Mutating a helical minibinder against a Sulfolobaceae DUF2118 protein

The starting design is a 77-residue minibinder that lays its first and third helices against the target, a DUF2118 domain-containing protein from Sulfolobaceae. Structures and outcomes alike are computed, so read each effect on binding as a plausible estimate rather than a measurement.

Target: MKLKIVPPPSPYKGKRYAVVSKKNAEYLGDYAKIITKTKEIILKVGVSNKINDNEIGISRLFISGEDEAEVEPKKIEESREIVIKTPLRIDGLEDYIRKILFQQPVYEGEKIFIPFIHGKIEIEIKKVDNQLGFIGKSTLIILV

Starting design: NSELEKIFIEMYNRLGELAEKFKDNEEIRKKIKEKRKEFGKIVSKYLKSKSKKDKKEAKKFLIYLLFFVYDLLEKNQ

On binder helix 1, Ile7 rests on target Leu88, while Glu10, Met11 and Arg14 gather around the target loop bearing Ile117 and His118. Binder helix 3 runs from the target loop at Ile90 along a target helix carrying Leu93, Tyr96 and Ile100, and ends in salt bridges to target Lys99 and Lys15. Each mutant is made from, and compared with, the best design so far, called the incumbent. All mutations are in the binder.

1. E10S+R14S. On helix 1, Glu10 and Arg14 both lie against target Ile117 and His118, and Arg14 hydrogen-bonds to the Ile117 backbone. The calculation favors the mutant, which becomes the incumbent. Ser10 has no stable contact and Ser14 touches Ile117. Binder Met11 now reaches target Phe116, and binder Leu15 and Leu66 reach Ile117. Trimming two long, charged side chains may let the loop settle against the binder's hydrophobic residues, though their separate shares are unknown.

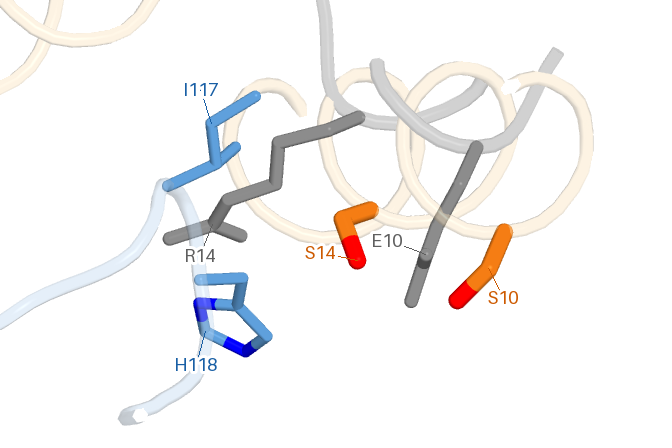
E10S+R14S near target Ile117 and His118, with old side chains gray, new ones orange and target residues blue. Only one of the repeated predictions is pictured each time, with dashes for its possible hydrogen bonds; some don't hold up in repeat predictions, and the text doesn't count them.

2. I63R+L66I. On helix 3, Ile63 sits against target Ile90, Gly92 and Leu93, and Leu66 against Tyr96, Phe116 and Ile117. This mutant is strongly disfavored, and no reliable bound arrangement emerges. A charge forced into a hydrophobic patch is a likely cause, but the branching of Ile66 close to the backbone may also matter.

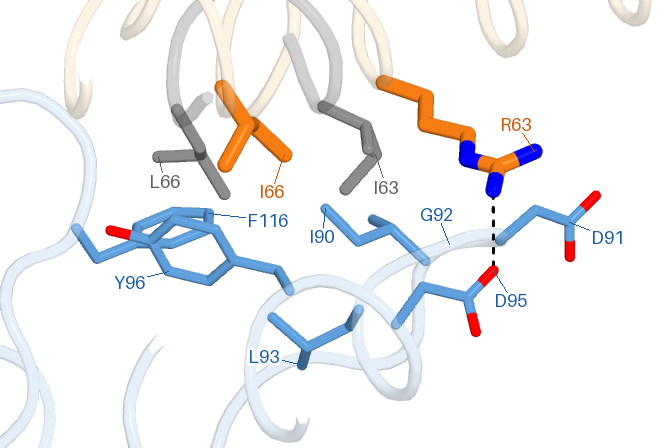
I63R+L66I with target Ile90, Gly92, Leu93, Tyr96 and Phe116.

3. L18Q. Leu18, on helix 1, only grazes target His118. The calculation strongly disfavors the change. Gln18 makes no lasting contact, and the packing of binder Met11 on target Phe116 and of binder Leu15 and Leu66 on Ile117 disappears. Leucine here probably supports the surrounding hydrophobic surface in a way a polar side chain cannot.

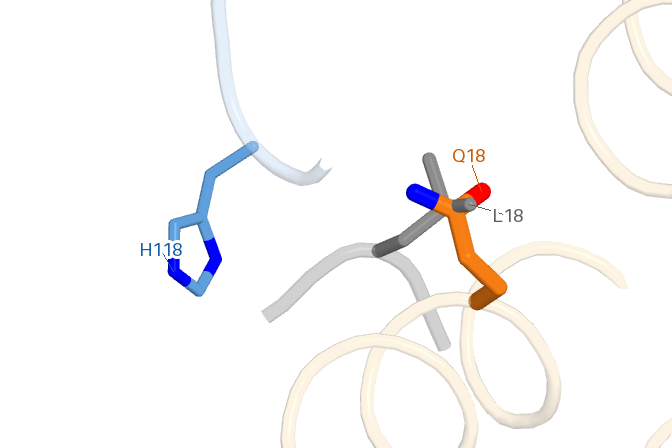
L18Q beside target His118.

4. M11Q+L66I+D71Q. Met11 touches target Phe116 and Ile117, Leu66 touches both of these and Tyr96, and Asp71 forms a salt bridge with target Lys99. The combination is heavily disfavored. Gln11 and Ile66 keep the same neighbors and binder Tyr70 gains target Tyr96, but Gln71 lets go of Lys99. The lost charge pair and a polar amide against the hydrophobic loop are both plausible costs, and Ile66 cannot be excluded.

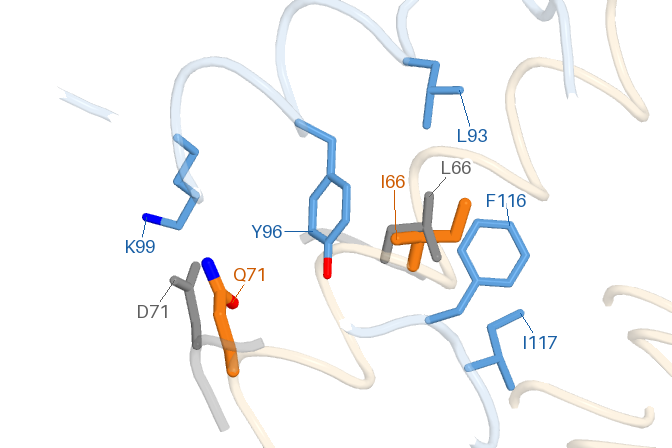
L66I and D71Q with target Tyr96, Lys99, Phe116 and Ile117.

5. E74Y. Glu74, near the end of helix 3, pairs with target Lys15. The mutant is disfavored by a wide margin. Tyr74 leans on target Pro115 instead, while binder Met11 loses Phe116 and binder Leu15 loses Ile117. The new ring contact apparently does not repay the lost salt bridge and the looser packing of helix 1.

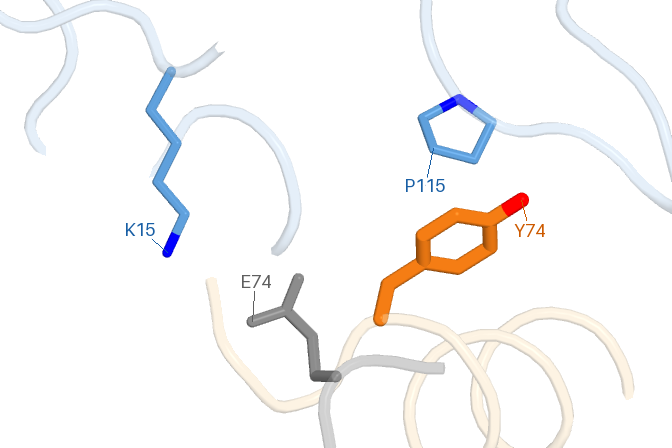
E74Y with target Lys15 and Pro115.

6. I7L+I63F. Ile7 rests on target Leu88, and Ile63 on Ile90, Gly92 and Leu93. The calculation strongly disfavors the pair. Leu7 shifts to target Ile117, Phe63 adds Asp91 to its neighbors, and binder Ser10 hydrogen-bonds to His118. However, binder Met11 and Leu15 come away from the Phe116–Ile117 loop. Either new shape may be displacing helix 1, at a cost the added contacts do not cover.

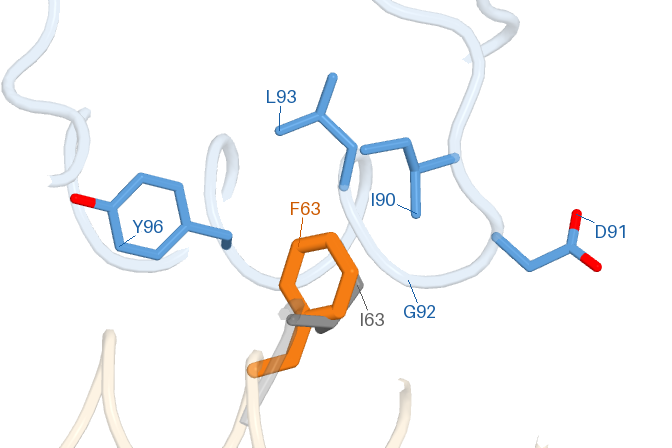
I63F with target Ile90, Asp91, Gly92 and Leu93.

7. E17Y+Q77G. Glu17 on helix 1 lies against target His118, and Gln77, the last residue, has no stable target contact. The result is strongly disfavored. Tyr17 just brushes His118 and Gly77 stays free. Binder Met11 loses target Phe116, and binder Leu15 and Val69 lose Ile117. A bulky ring may disturb the seating of this loop, or glycine may fray the end of helix 3.

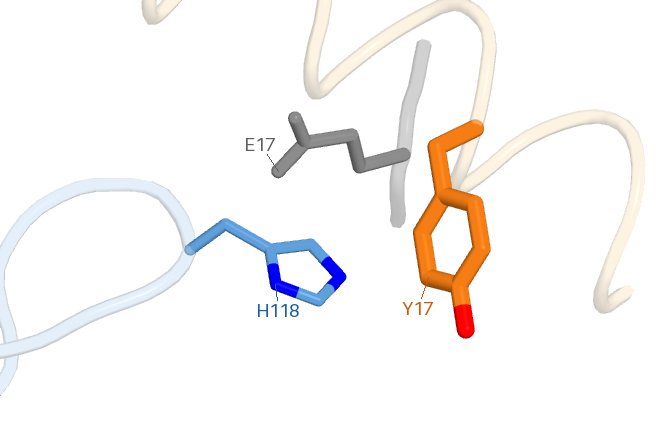
E17Y beside target His118.

8. M11L. Met11 is in contact with target Phe116 and Ile117. Leucine is favored by the calculation, and this mutant takes over as the incumbent. Leu11 touches the same residues, so the contacts alone do not explain the gain. A less flexible hydrophobic side chain may fill the space with less loss of freedom.

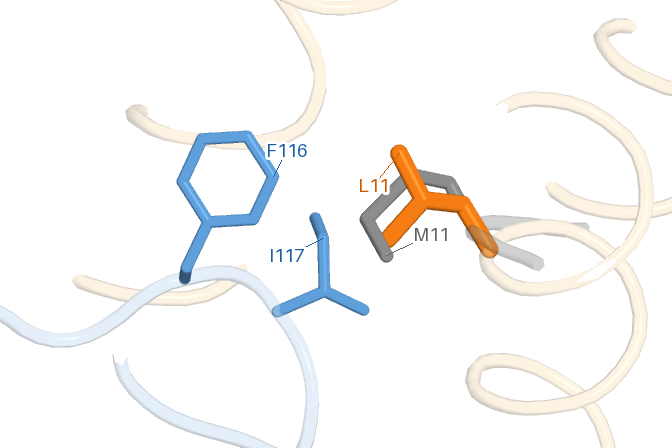
M11L with target Phe116 and Ile117.

9. L11M+S44A+I63V. Leu11 touches target Phe116 and Ile117, Ser44 on helix 2 has no steady partner on the target, and Ile63 meets Ile90, Gly92 and Leu93. The calculation disfavors this mutant. Met11 keeps the same partners and Ala44 gains none, while the shorter Val63 no longer reaches Leu93. Undoing M11L probably contributes, and a gap at position 63 may add to the cost.

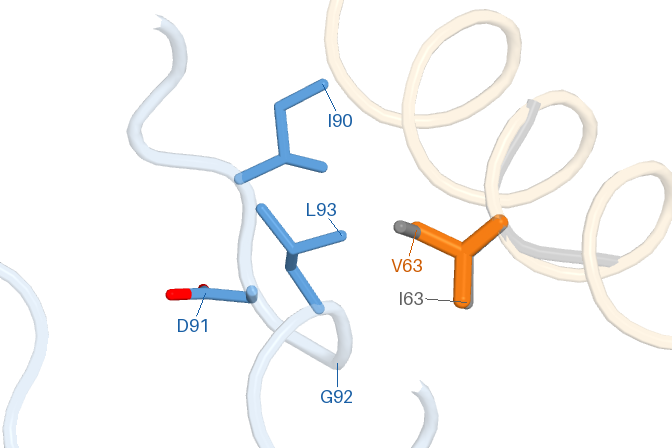
I63V with target Ile90, Gly92 and Leu93.

10. K60R. Lys60 on helix 3 makes no persistent contact with the target. The calculation is essentially indifferent, and the incumbent stays. Arg60 finds no partner either, as might be expected for an exchange of positive side chains that are not engaging the target.

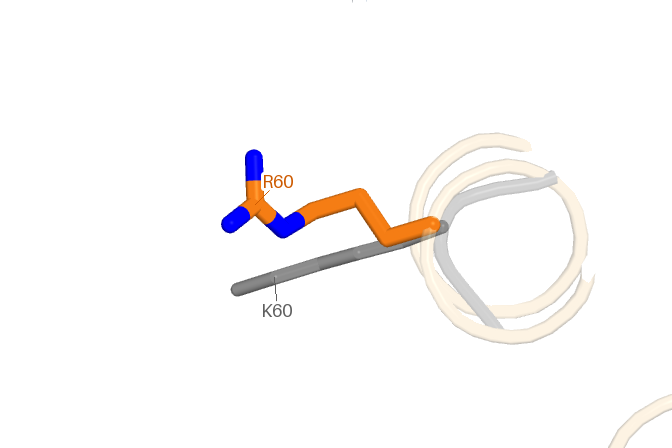
K60R, with no target residue near enough to be drawn.

11. L18N+L66Q. In the incumbent, Leu18 lies against target His118, and Leu66 against Tyr96, Phe116 and Ile117. The mutant is strongly disfavored, and the binder cannot be placed with confidence. Both mutations trade a hydrophobic side chain for an amide. L18Q suggests that position 18 alone could be costly, and Gln66 would put a polar group against aromatic rings.

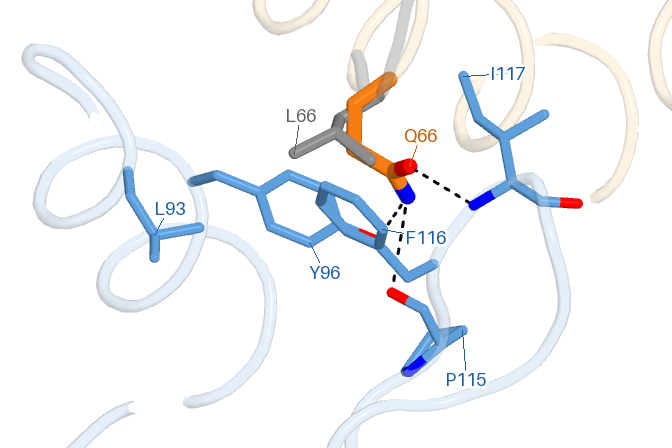
L66Q with target Tyr96, Phe116 and Ile117.

12. K59Q+K60R+F67I. On helix 3, Lys59 touches target Ile90, Lys60 has no stable partner, and Phe67 lies across Asp95, Tyr96 and Lys99. The calculation favors the three together, making this the new incumbent. Gln59 keeps Ile90, adds Asp91 and hydrogen-bonds to its backbone. Arg60 lies along Asp91 and Gly92 and forms a salt bridge with Asp95, while Ile67 retains Tyr96 and Lys99. On helix 1, Ile7 gains target Phe116 and Ser14 gains His118, as Leu11 loses Phe116, Leu15 loses Ile117 and Leu18 loses His118. Since K60R alone made no real difference, any benefit from it seems to depend on its companions. Perhaps removing the phenyl ring opens the way to Asp95.

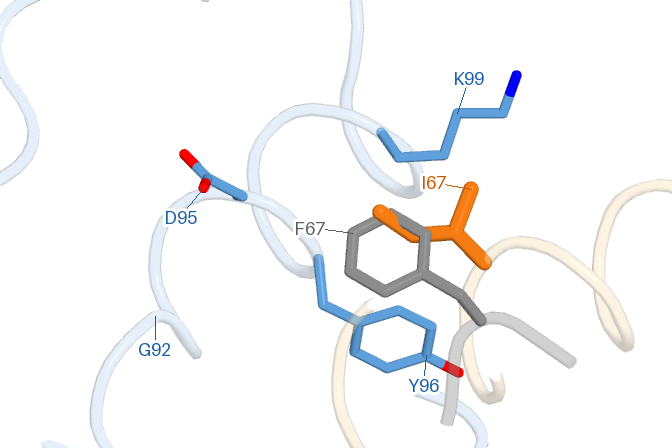
F67I with target Gly92, Asp95, Tyr96 and Lys99.

13. S10A. Ser10 now rests against target Ile117. The mutant is neither favored nor disfavored, so the incumbent is kept. Ala10 makes the same contact, which suggests that a small side chain is enough here and the hydroxyl is dispensable.

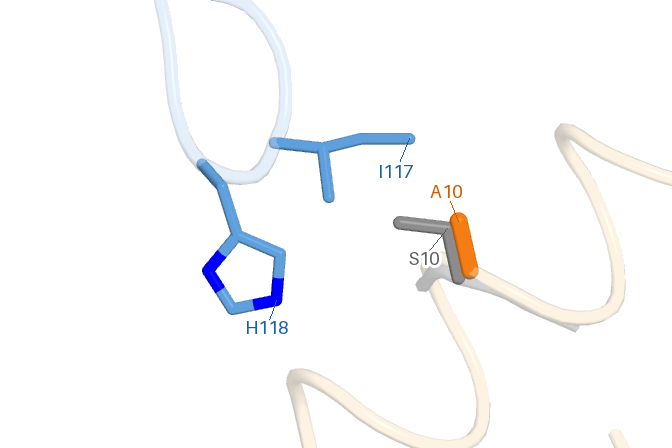
S10A near target Ile117 and His118.

14. Q59L+Y70F. Gln59 touches target Ile90 and Asp91 and hydrogen-bonds to the Asp91 backbone, while Tyr70 lies on Lys99 and Ile100. This pair is strongly disfavored by the calculation. Leu59 cannot make the hydrogen bond and only skims Ile90, which binder Ile63 also loses. Phe70 keeps its neighbors. A weakened hold on the Ile90 loop is the more visible explanation, though the missing tyrosine hydroxyl may count too.

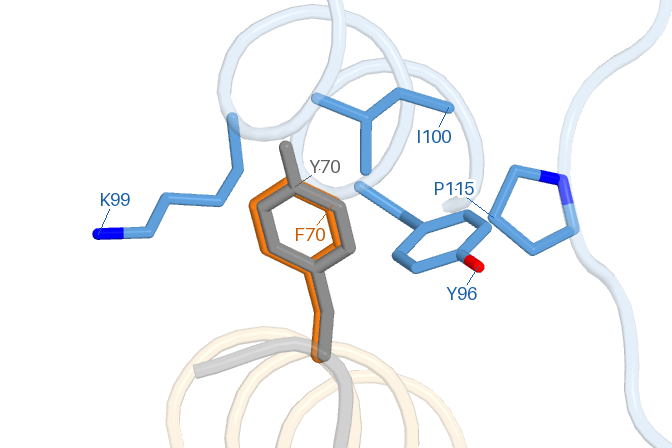
Y70F with target Tyr96, Lys99, Ile100 and Pro115.

15. L66F+D71Q. Leu66 sits against target Tyr96 and Phe116, and Asp71 pairs with Lys99. The calculation disfavors the mutant by a large margin. Phe66 extends to Ile117 and binder Ser10 hydrogen-bonds to His118, but Gln71 hardly reaches Lys99. Binder Ser14 loses His118, and Gln59 loses its hydrogen bond to Asp91. As in mutant 4, positions 66 and 71 change together, so the likely costs of an altered fit and a lost charge cannot be separated.

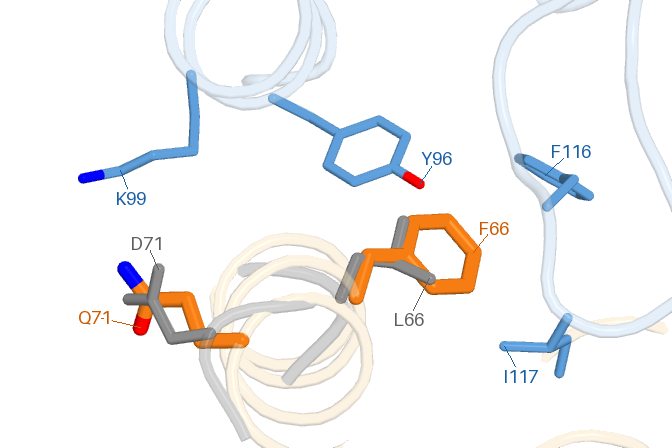
L66F+D71Q with target Tyr96, Lys99, Phe116 and Ile117.

16. L66P+Y70W. Leu66 contacts target Tyr96 and Phe116, and Tyr70, one turn along, contacts Lys99 and Ile100. The mutant is heavily disfavored and yields no dependable complex. Proline lacks the backbone hydrogen a helix needs and probably distorts helix 3 in mid-interface. The larger tryptophan may add crowding.

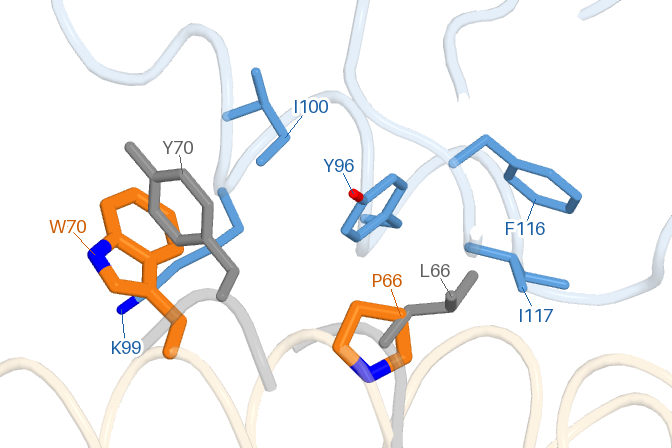
L66P+Y70W laid onto the earlier design's pose, with target Tyr96, Lys99, Ile100 and Phe116.

17. L4V+I67L. Leu4 on helix 1 just brushes target Ile90, and Ile67 lies against Tyr96 and Lys99. The calculation disfavors these mutations. Val4 drops out of contact and Leu67 keeps the same partners, but binder Gln59 no longer hydrogen-bonds to target Asp91. Either change in shape could shift the binder enough to break that bond.

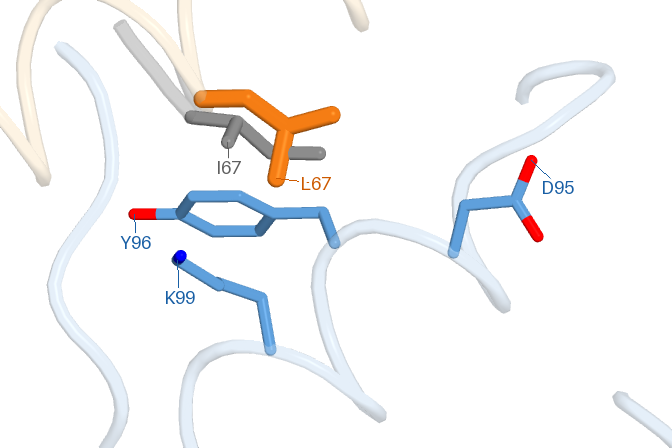
I67L with target Asp95, Tyr96 and Lys99.

18. K56N. Lys56 on helix 3 makes glancing contact with target Asp91. The calculation shows no real preference, and the incumbent stands. Asn56 is just as marginal, while target Ile90 gains binder Ile7 and loses its packing with Gln59. The positive charge at this edge position seems to contribute little.

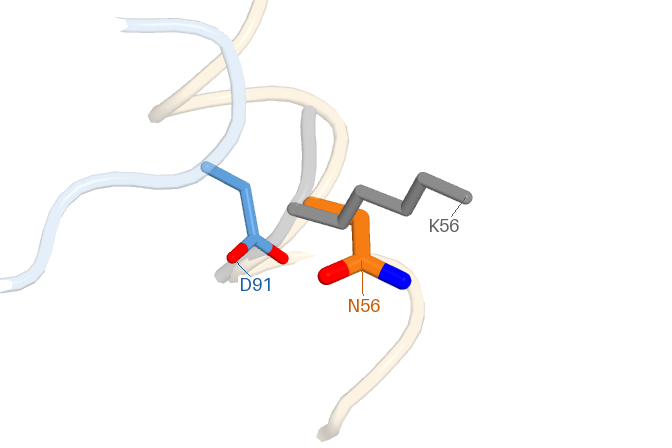
K56N beside target Asp91.

19. L62N+I63Y+I67Y. Leu62 touches target Ile90, Ile63 touches Ile90, Gly92 and Leu93, and Ile67 touches Tyr96 and Lys99. The set is strongly disfavored, with no trustworthy placement of the binder. Two large rings probably overfill the face of helix 3 while asparagine removes hydrophobic cover from Ile90, but no single mutation can be blamed.

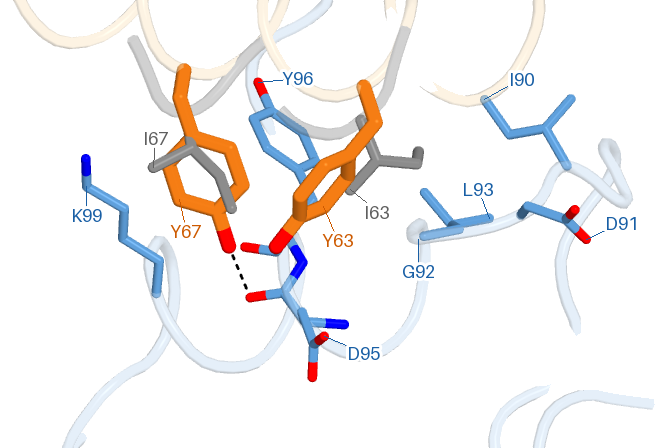
I63Y and I67Y with target Ile90, Gly92, Leu93, Asp95, Tyr96 and Lys99.

The best design overall is mutant 12, which carries E10S+M11L+R14S+K59Q+K60R+F67I. The calculation strongly favors it over the start and models its interface with confidence.

Final design: NSELEKIFISLYNSLGELAEKFKDNEEIRKKIKEKRKEFGKIVSKYLKSKSKKDKKEAQRFLIYLLIFVYDLLEKNQ

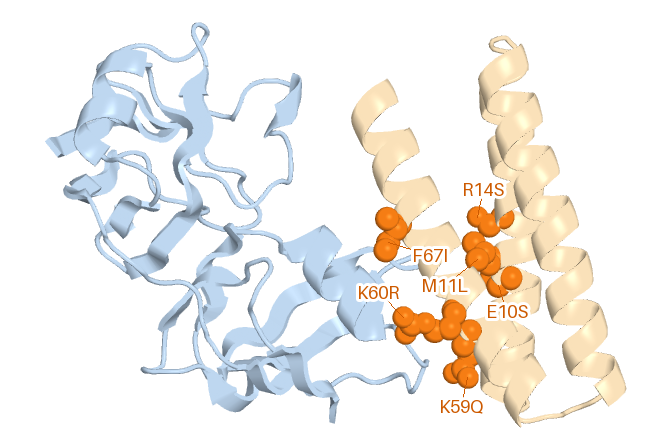
The final complex, with the target pale blue, the binder pale orange and side chains that differ from the start as orange spheres.

The predictions favor a hydrophobic center of medium-sized aliphatic side chains. On binder helix 3, Leu62 and Ile63 cover the target's Ile90–Leu93 stretch, Leu66 meets Tyr96 and Phe116, and Ile67 meets Tyr96 and Lys99, with Tyr70 alongside on Lys99 and Ile100. Every mutant that alters position 63 or 66 is disfavored, although each also carries other mutations.

At the target's Phe116–His118 loop, the predictions favor small residues at binder positions 10 and 14, with alanine serving as well as serine at 10. Leucine is preferred to methionine at 11, beside an Ile7 that spans target Leu88 and Phe116. Binder Leu18 is best kept hydrophobic, even though it has little direct contact.

Around this center, the favored design matches the target's polar groups. Binder Gln59 bonds to the Asp91 backbone and Arg60 pairs with Asp95, contacts that arrive together with Ile67. The acidic Asp71 and Glu74 meet target Lys99 and Lys15, with the clearest evidence for Glu74, which is tested alone. The predictions argue against removing those acids, placing charges, amides or proline in the hydrophobic center, and adding bulky rings merely to touch more of the target.